# Editing a minibinder against spermidine N(1)-acetyltransferase

The target is spermidine N(1)-acetyltransferase from Actinomycetes.

Target sequence: MIAPEARGKGLATEATSLTLRWAFEYAALRMVWLKVLEANTAGMTAYQKAGFQDAGRLRQSGYWLGRPCDEILMDVIADDFLTTTKPA

Starting binder: SQLRLPFGGMHMYLPEVRSERRALKSMLRHHEDYLRRNAGRLSADSRRGVEDQIAALRRMIADTPAYDDDQ

Folding the sequences together gives this model.
């Protein structure tokens, strides 16, 4: 079950990938990072599919269903994104 | 400087000379162009995701002071 707020937050892999394409292909930025609740497994999966990697953990920094929840730091860097989309 | 987006909690590292407001406007145009070109090919969920990001970008731009653009 996805919370109503999660449905409207651009968790779709396509929307996330569009933002990354802007960042790396258009704006030439170096990296993008985010925090996602560990309990939000759908969000973590969508970000991994878009190219994000695990970059750390903030213990008990959030809440999920009234209980403390860790937040996972995830990031993607320009070199990795551009290499994945560029033929050799 | 660091740009924090209102969707997904994404953060980006902007070059020092690029204003956050200008970056948001650039992203908005990029997303609007994408939606215009691809609306017929996108699933309902993908279209909704892109539309939600566009709406959030518009709100953030409207709420951001124009100091960065005016200086």
């Amino acid at each position: 079950m996805i919370a109503p707020e999660a449905r409207g937050k651009g968790l779709a892999t396509e929307a996330t990938s569009l933002t990354l394409r802007w960042a790396f292909e258009y704006a030439a930025l170096r990296m993008v990072w985010l925090k996602v609740l560990e309990a939000n497994t759908a969000g973590m999966t969508a970000y991994q599919k878009a190219g994000f990697q695990d970059a750390g953990r903030l213990r008990q920094s959030g809440y999920w269903l009234g209980r403390p929840c860790d937040e996972i730091l995830m990031d993607v860097i320009a070199d990795d994104f551009l290499t994945t989309t560029k033929p050799a | 400087s660091q740009l924090r987006l209102p969707f997904g909690g994404m953060h980006m590292y902007l070059p020092e000379v690029r204003s956050e407001r200008r970056a948001l406007k650039s992203m908005l145009r990029h997303h609007e162009d994408y939606l215009r070109r691809n609306a017929g090919r996108l699933s309902a969920d993908s279209r909704r995701g892109v539309e939600d990001q566009i709406a959030a970008l518009r709100r953030m731009i409207a709420d951001t002071p124009a100091y960065d653009d005016d200086q």

All structures and effects described here are computed predictions about the interface, not measurements.

## Trial 1: H11I/M27A/D52N

In the starting binder, His11 on strand 2 touches target Trp33, and their backbones share a hydrogen bond. Met27 on helix 1 rests against target Trp22, while Asp52 on helix 2 has no consistent partner.

The predicted effect is strongly negative, so the starting design remains the current lead. The edited binder cannot be placed reliably on the target. Losing methionine's nonpolar reach toward the tryptophan may contribute, but no edit is tested alone.

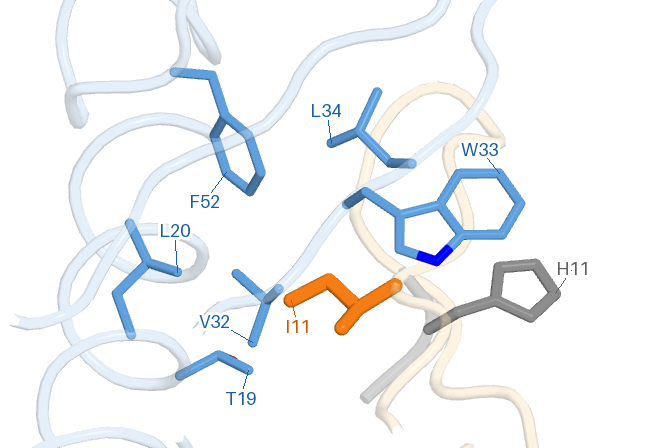
H11I near target Val32, Trp33 and Leu34, with the old side chain gray, the new one orange and target residues blue. In every panel, a dashed line is a polar contact in that particular model; some don't hold up in repeat predictions, and the text doesn't count them.

## Trial 2: G8W

Binder Gly8, in the loop between the strands, only grazes target Leu34, Lys35 and Tyr47.

Tryptophan here has a negative predicted effect and is dropped. It merely brushes target Tyr47, and although contacts appear elsewhere, binder Phe7 loses target Thr19. The loop probably gives up glycine's flexibility for a ring that finds little to grip.

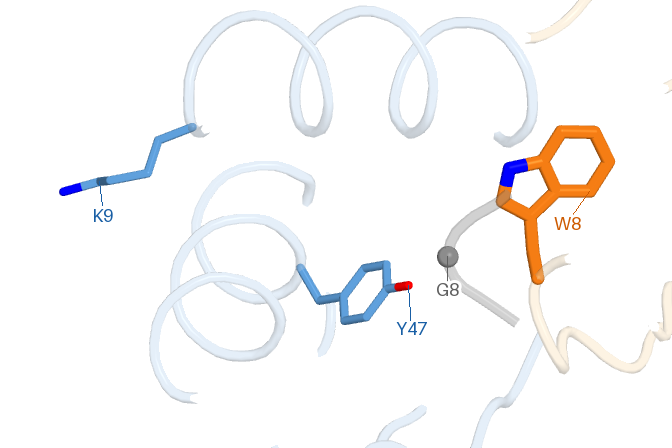
G8W with target Lys9 and Tyr47.

## Trial 3: L5V/F7D/H31L

On binder strand 1, Leu5 skims target Thr19 and Phe7 lies against it. His31 on helix 1 touches target Leu18 and Thr19, hydrogen-bonding to the latter.

The trio is rejected for a large negative predicted effect, and no dependable binding arrangement emerges. Burying a charged aspartate where an aromatic ring sat could be costly, though the other edits may share the blame.

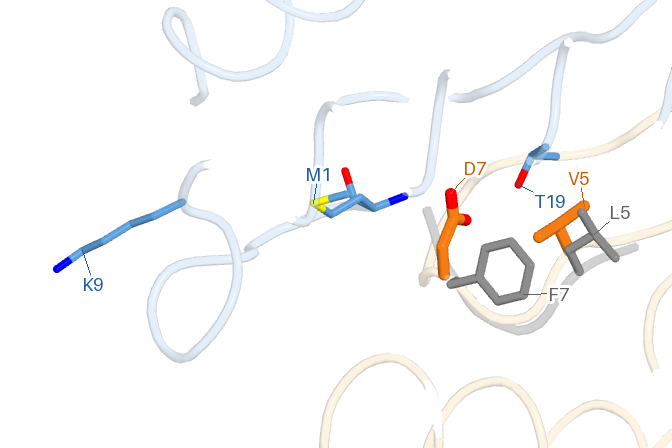
F7D and L5V with target Met1, Lys9 and Thr19.

## Trial 4: H30L/V50I

Binder His30 on helix 1 meets target Leu18 and Trp22, and Val50 on helix 2 touches the same leucine.

The predicted effect is roughly neutral, and the current lead stands. The binder shifts, putting Leu30 against target Trp22 and Tyr26, and Ile50 against target Ala15 and Leu18. Binder Met10 loses target Thr19 and Val32, so gains and losses may cancel.

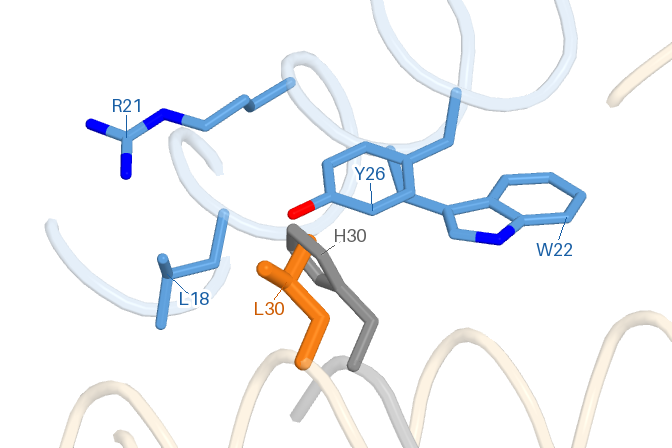
H30L among target Leu18, Arg21, Trp22 and Tyr26.

## Trial 5: G9M/S26Y

Gly9, in the binder's loop, lightly touches target Trp33, Leu34 and Lys35. Ser26 on helix 1 sits against target Trp22 and hydrogen-bonds to it.

Together the edits have a strongly negative predicted effect, and neither is kept. The binder's placement becomes uncertain. Both replace small residues with bulky ones, so crowding or loop strain is plausible.

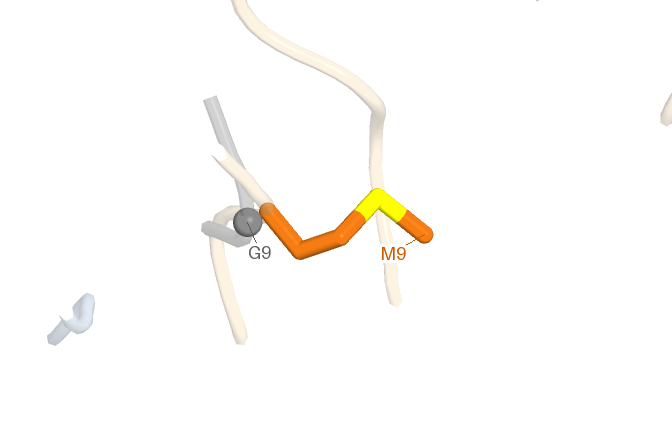
G9M, with no target residue close enough to draw.

## Trial 6: M10A

Binder Met10 on strand 2 reaches target Thr16, Thr19, Val32, Leu34 and Phe52.

The predicted effect is positive, and M10A enters the current lead. The binder settles differently, with Ala10 against target Val36 and Tyr47. Binder Gln2 gains a hydrogen bond to target Trp33, and the Phe7 backbone gains one to target Tyr47. Binder His11 trades its backbone partner, target Trp33, for Lys35. The small side chain probably permits a better overall fit: a residue with many contacts can still be worth replacing.

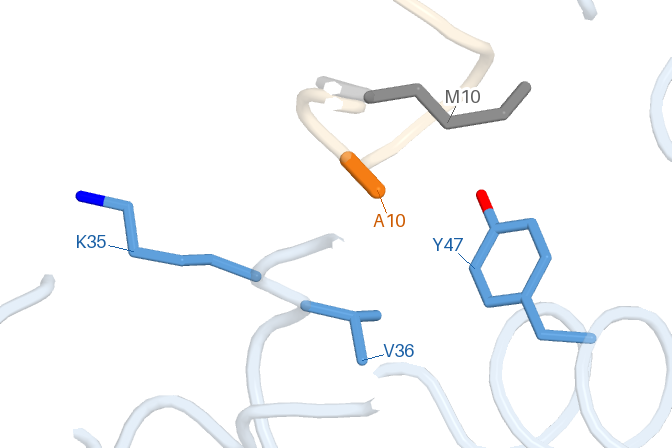
M10A near target Lys35, Val36 and Tyr47, with the old binder laid onto the new pose.

## Trial 7: V17N/H30F/V50I

Binder loop residue Val17 grazes target Leu29. His30 contacts target Leu18 and Trp22, while Val50 now touches target Glu14 and Leu18.

This combination has a negative predicted effect and is set aside. Asn17 finds no stable partner, Phe30 adds target Arg21 and Tyr26, and Ile50 meets target Ala15 and Leu18. Binder strand 2 loses contacts, including its backbone bond to target Lys35, which may outweigh the gains.

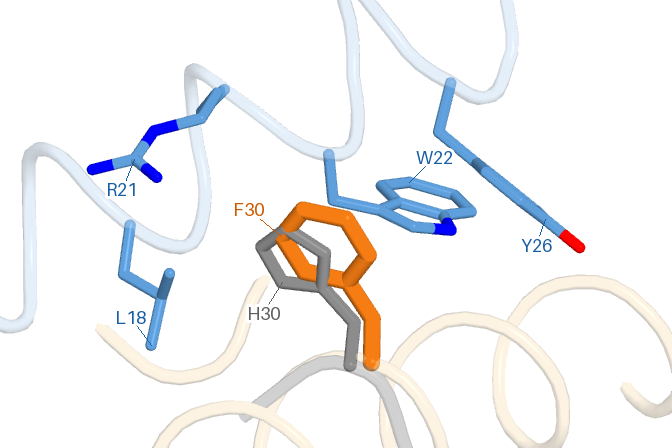
H30F with target Leu18, Arg21, Trp22 and Tyr26.

## Trial 8: H30F

Binder His30, lying against target Leu18 and Trp22, now changes by itself.

The predicted effect is negative, leaving the current lead unchanged. Phe30 keeps both partners and adds target Arg21 and Tyr26. The contacts do not explain the decline, which shows that touching more residues need not help.

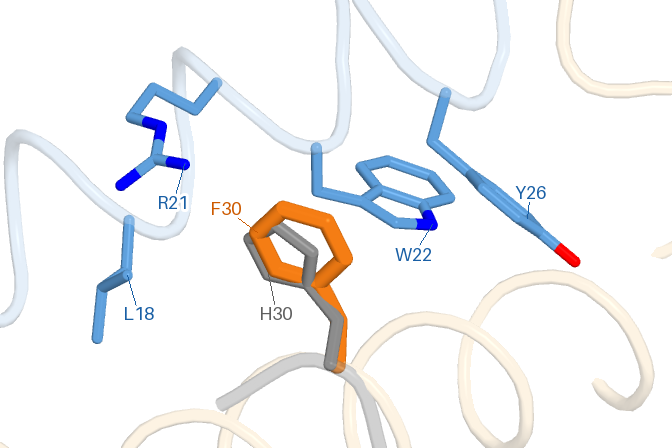
H30F beside target Leu18, Arg21, Trp22 and Tyr26.

## Trial 9: F7I/H30F

Binder Phe7 on strand 1 touches target Ala15, Thr16 and Tyr47, with a backbone hydrogen bond to the tyrosine. His30 still faces target Leu18 and Trp22.

The pair has a positive predicted effect, and both edits join M10A in the current lead. Ile7 stops leaning on target Tyr47 but retains the bond and its other partners. Phe30 contacts target Arg21 and Trp22, while binder Leu5 and Met12 reach target Thr19. Since H30F alone is unfavorable, F7I appears to make the difference, perhaps because its smaller, branched side chain lets the strands sit closer.

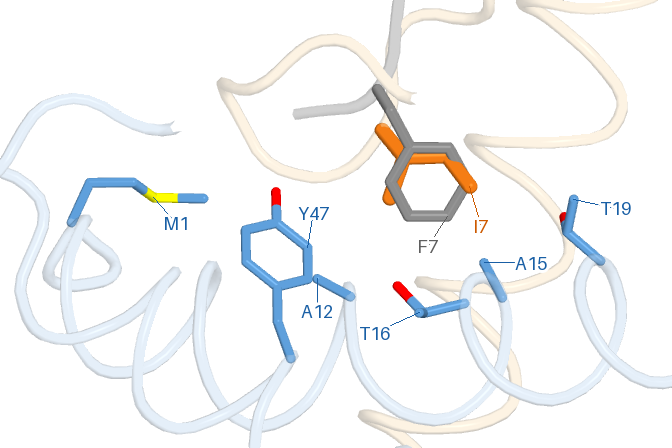
F7I near target Ala15, Thr16, Thr19 and Tyr47.

## Trial 10: M12Q

Binder Met12 on strand 2 nestles among target Thr19, Val32 and Phe52.

The predicted effect is strongly negative, so methionine stays. The binder moves, and Gln12 contacts target Leu34 instead. Glutamine is similar in length, but its polar amide is probably a poor match for this largely hydrophobic patch.

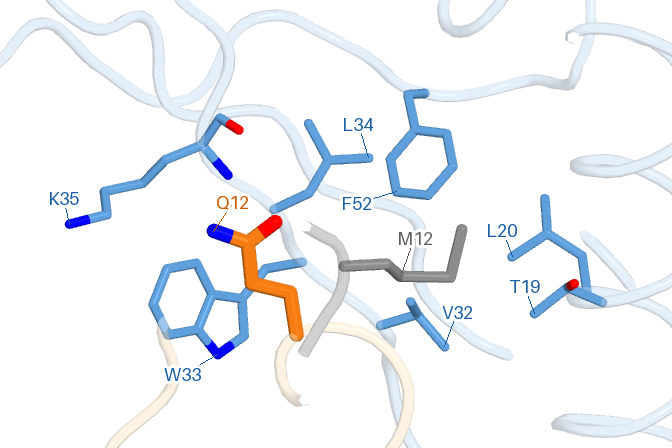
M12Q with target Thr19, Val32, Leu34 and Phe52.

## Trial 11: F30T/Y34F

On binder helix 1, Phe30 touches target Arg21 and Trp22. Tyr34 lies against target Glu14 and Leu18, hydrogen-bonding to the glutamate.

With an essentially neutral predicted effect, the pair is not adopted. Thr30 only skims target Leu18 and Trp22, and Phe34, lacking the hydroxyl, keeps just the leucine. Neither the ring at position 30 nor that hydrogen bond seems indispensable.

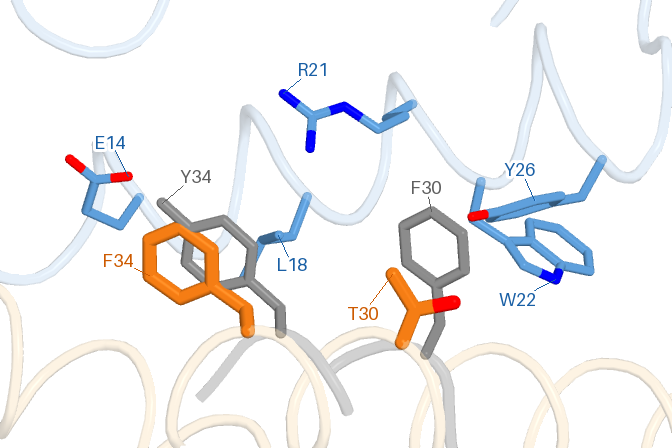
Y34F and F30T with target Glu14, Leu18, Arg21 and Trp22.

## Trial 12: I7V/H11L/E20L

Binder Ile7 rests on target Ala15 and Thr16 and bonds through its backbone to target Tyr47. His11 pairs backbones with target Lys35, and Glu20 on helix 1 has no regular contact.

A large negative predicted effect rules this set out. Both backbone bonds survive and Leu20 remains unengaged, but Val7 loses the alanine and threonine. Valine may be too short, although its role is not isolated.

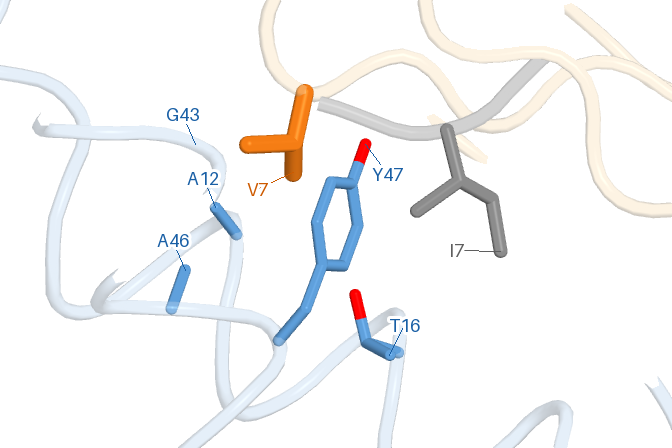
I7V near target Ala12, Thr16 and Tyr47, with the old binder superimposed on the new pose.

## Trial 13: E20K

This edit reverses the charge of binder Glu20, which makes no lasting contact with the target.

The predicted effect is about neutral, and glutamate is retained. Lys20 also lacks a partner, suggesting that charge here matters little to the interface.

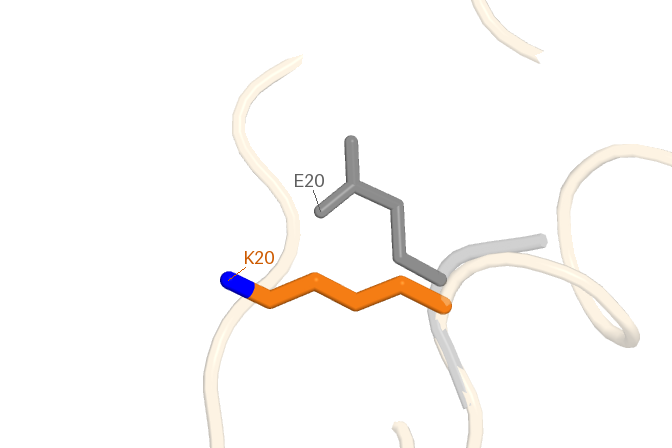
E20K, with no target residue near enough to show.

## Trial 14: I7T/H11N/Y34F

Binder Ile7 contacts target Ala15, Thr16 and Tyr47, and His11 bonds to the backbone of target Lys35. Tyr34 touches target Leu18 and hydrogen-bonds to target Glu14.

Here the predicted effect is negative, and all three are discarded. Thr7 preserves its position's contacts, but Asn11 and Phe34 lose their hydrogen bonds. Looser strand pairing or added polarity at position 7 could be responsible.

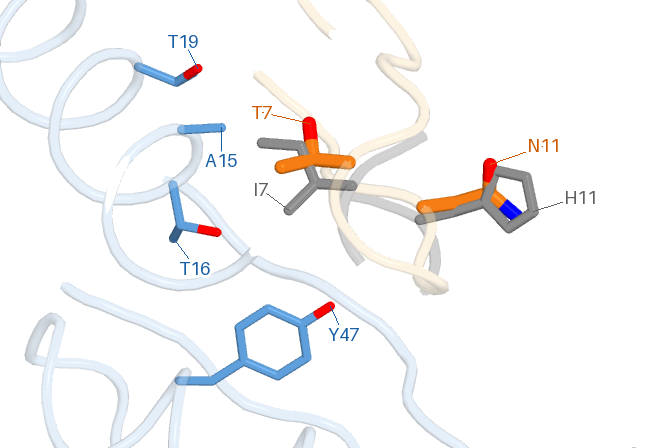
I7T and H11N with target Ala15, Thr16, Thr19 and Tyr47.

## Trial 15: P15W

Binder Pro15 on strand 2 sits against target Met31 and Trp33.

The predicted effect is strongly negative, and proline remains. Trp15 makes only glancing contact with target Leu29, Arg30, Met31 and Trp33, while neighboring binder Leu14 loses target Trp22. Proline's compact, rigid ring likely fits where a broad indole cannot.

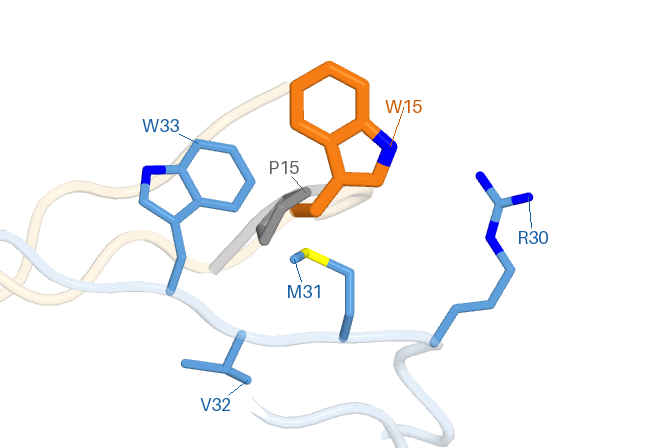
P15W beside target Arg30, Met31, Val32 and Trp33.

## Trial 16: H11N/V17A/S26D

Binder His11 pairs with target Lys35, loop residue Val17 rests on target Leu29, and Ser26 hydrogen-bonds to target Trp22.

These edits carry a strongly negative predicted effect and go no further. Asn11 keeps the backbone bond this time, Ala17 scarcely reaches the leucine, and Asp26 touches the tryptophan without bonding. An unsatisfied charge there and reduced nonpolar contact may both contribute.

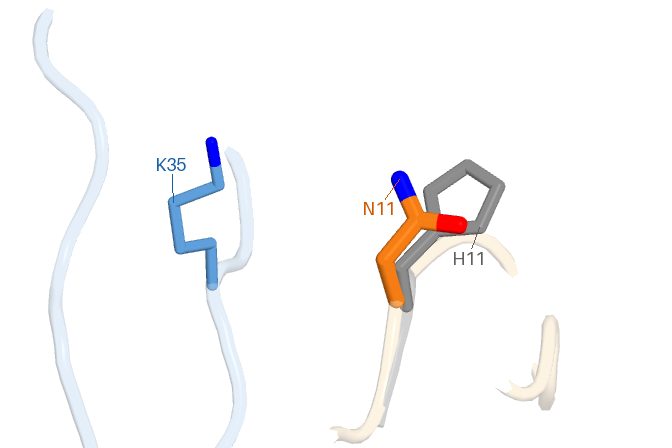
H11N with target Lys35.

## Trial 17: F30V/H31N/R48Q

Binder Phe30 meets target Arg21 and Trp22, His31 meets target Leu18, and Arg48 on helix 2 meets target Leu11.

The predicted effect is close to neutral, so the current lead holds. Val30 switches to target Leu18 and Tyr26, while Asn31 and Gln48 make only faint contacts. These helical positions appear fairly tolerant.

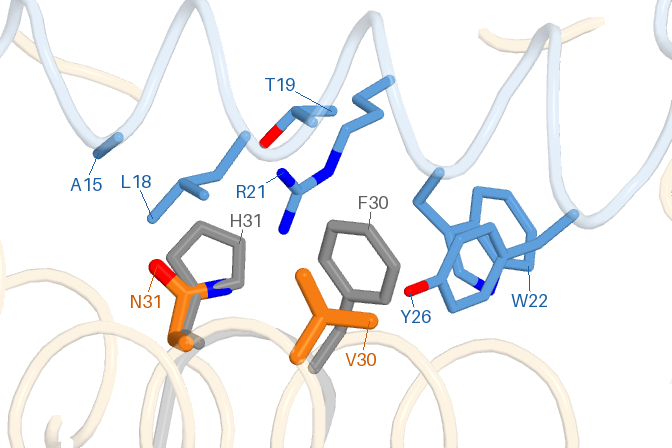
F30V and H31N near target Ala15, Leu18, Trp22 and Tyr26.

## Trial 18: H31L

Binder His31 on helix 1 lies against target Leu18.

Leucine has an approximately neutral predicted effect and is not taken up. It touches the same target residue, suggesting that histidine's polar groups add little in this arrangement.

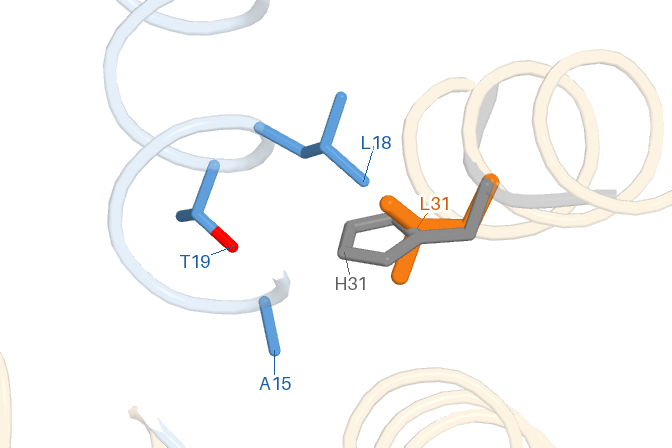
H31L with target Ala15, Leu18 and Thr19.

## Trial 19: H11I/F30I/A66P

Binder His11 shares a backbone bond with target Lys35, and Phe30 touches target Arg21 and Trp22. Ala66 on helix 3 has no persistent target contact.

The predicted effect is positive, and all three edits enter the current lead. Ile11 keeps the backbone bond, Ile30 fits among target Leu18, Trp22 and Tyr26, and Pro66 remains without a partner. The backbone of binder Gly8 gains a hydrogen bond to target Asn40, while Tyr34 loses its bond to target Glu14. Isoleucine favors strands and suits hydrophobic surfaces, which may help at positions 11 and 30 respectively, but no single edit can be credited.

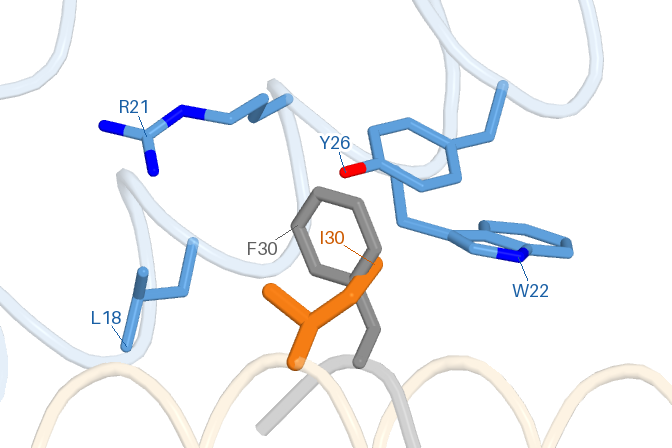
F30I among target Leu18, Arg21, Trp22 and Tyr26.

## The design with F7I/M10A/H11I/H30I/A66P

The best design overall carries these edits, whose combined predicted effect relative to the start is strongly positive.

Final binder: SQLRLPIGGAIMYLPEVRSERRALKSMLRIHEDYLRRNAGRLSADSRRGVEDQIAALRRMIADTPPYDDDQ

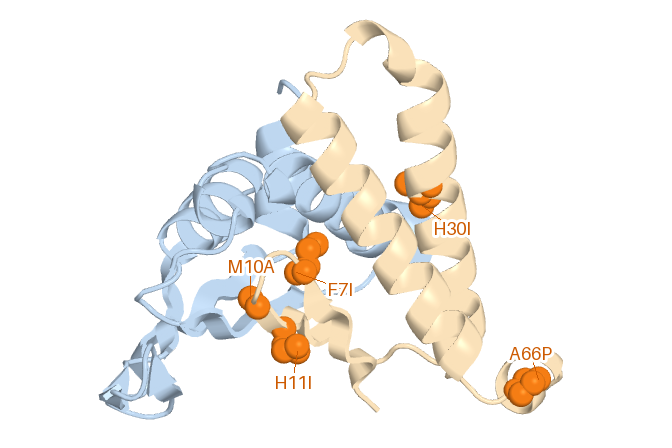
The whole final complex, with the target pale blue, the binder pale orange and side chains that differ from the start as orange spheres.

## What this target wants from a binder

The predictions favor a binder strand that pairs with the target's backbone, joining binder positions 11 and 13 to target Lys35 and Trp33. Around it, they prefer small alanine at 10 against target Val36 and Tyr47, isoleucine at 7 against target Ala15 and Thr16, hydrophobic methionine at 12 toward target Thr19 and Phe52, and compact proline at 15 beside target Met31.

Binder helix 1 covers target Leu18, Trp22 and Tyr26. The favored design keeps hydrogen-bonding Ser26 and nonpolar Met27 at the tryptophan and places isoleucine at 30, although positions 30 and 31 accept several side chains.

The predictions argue against tryptophan at binder position 8 or 15 and a polar amide at 12. Combined edits suggest, less firmly, avoiding bulk at 9 or 26, negative charge at 7 or 26, and shorter side chains than the final design's at 7, 17 or 27.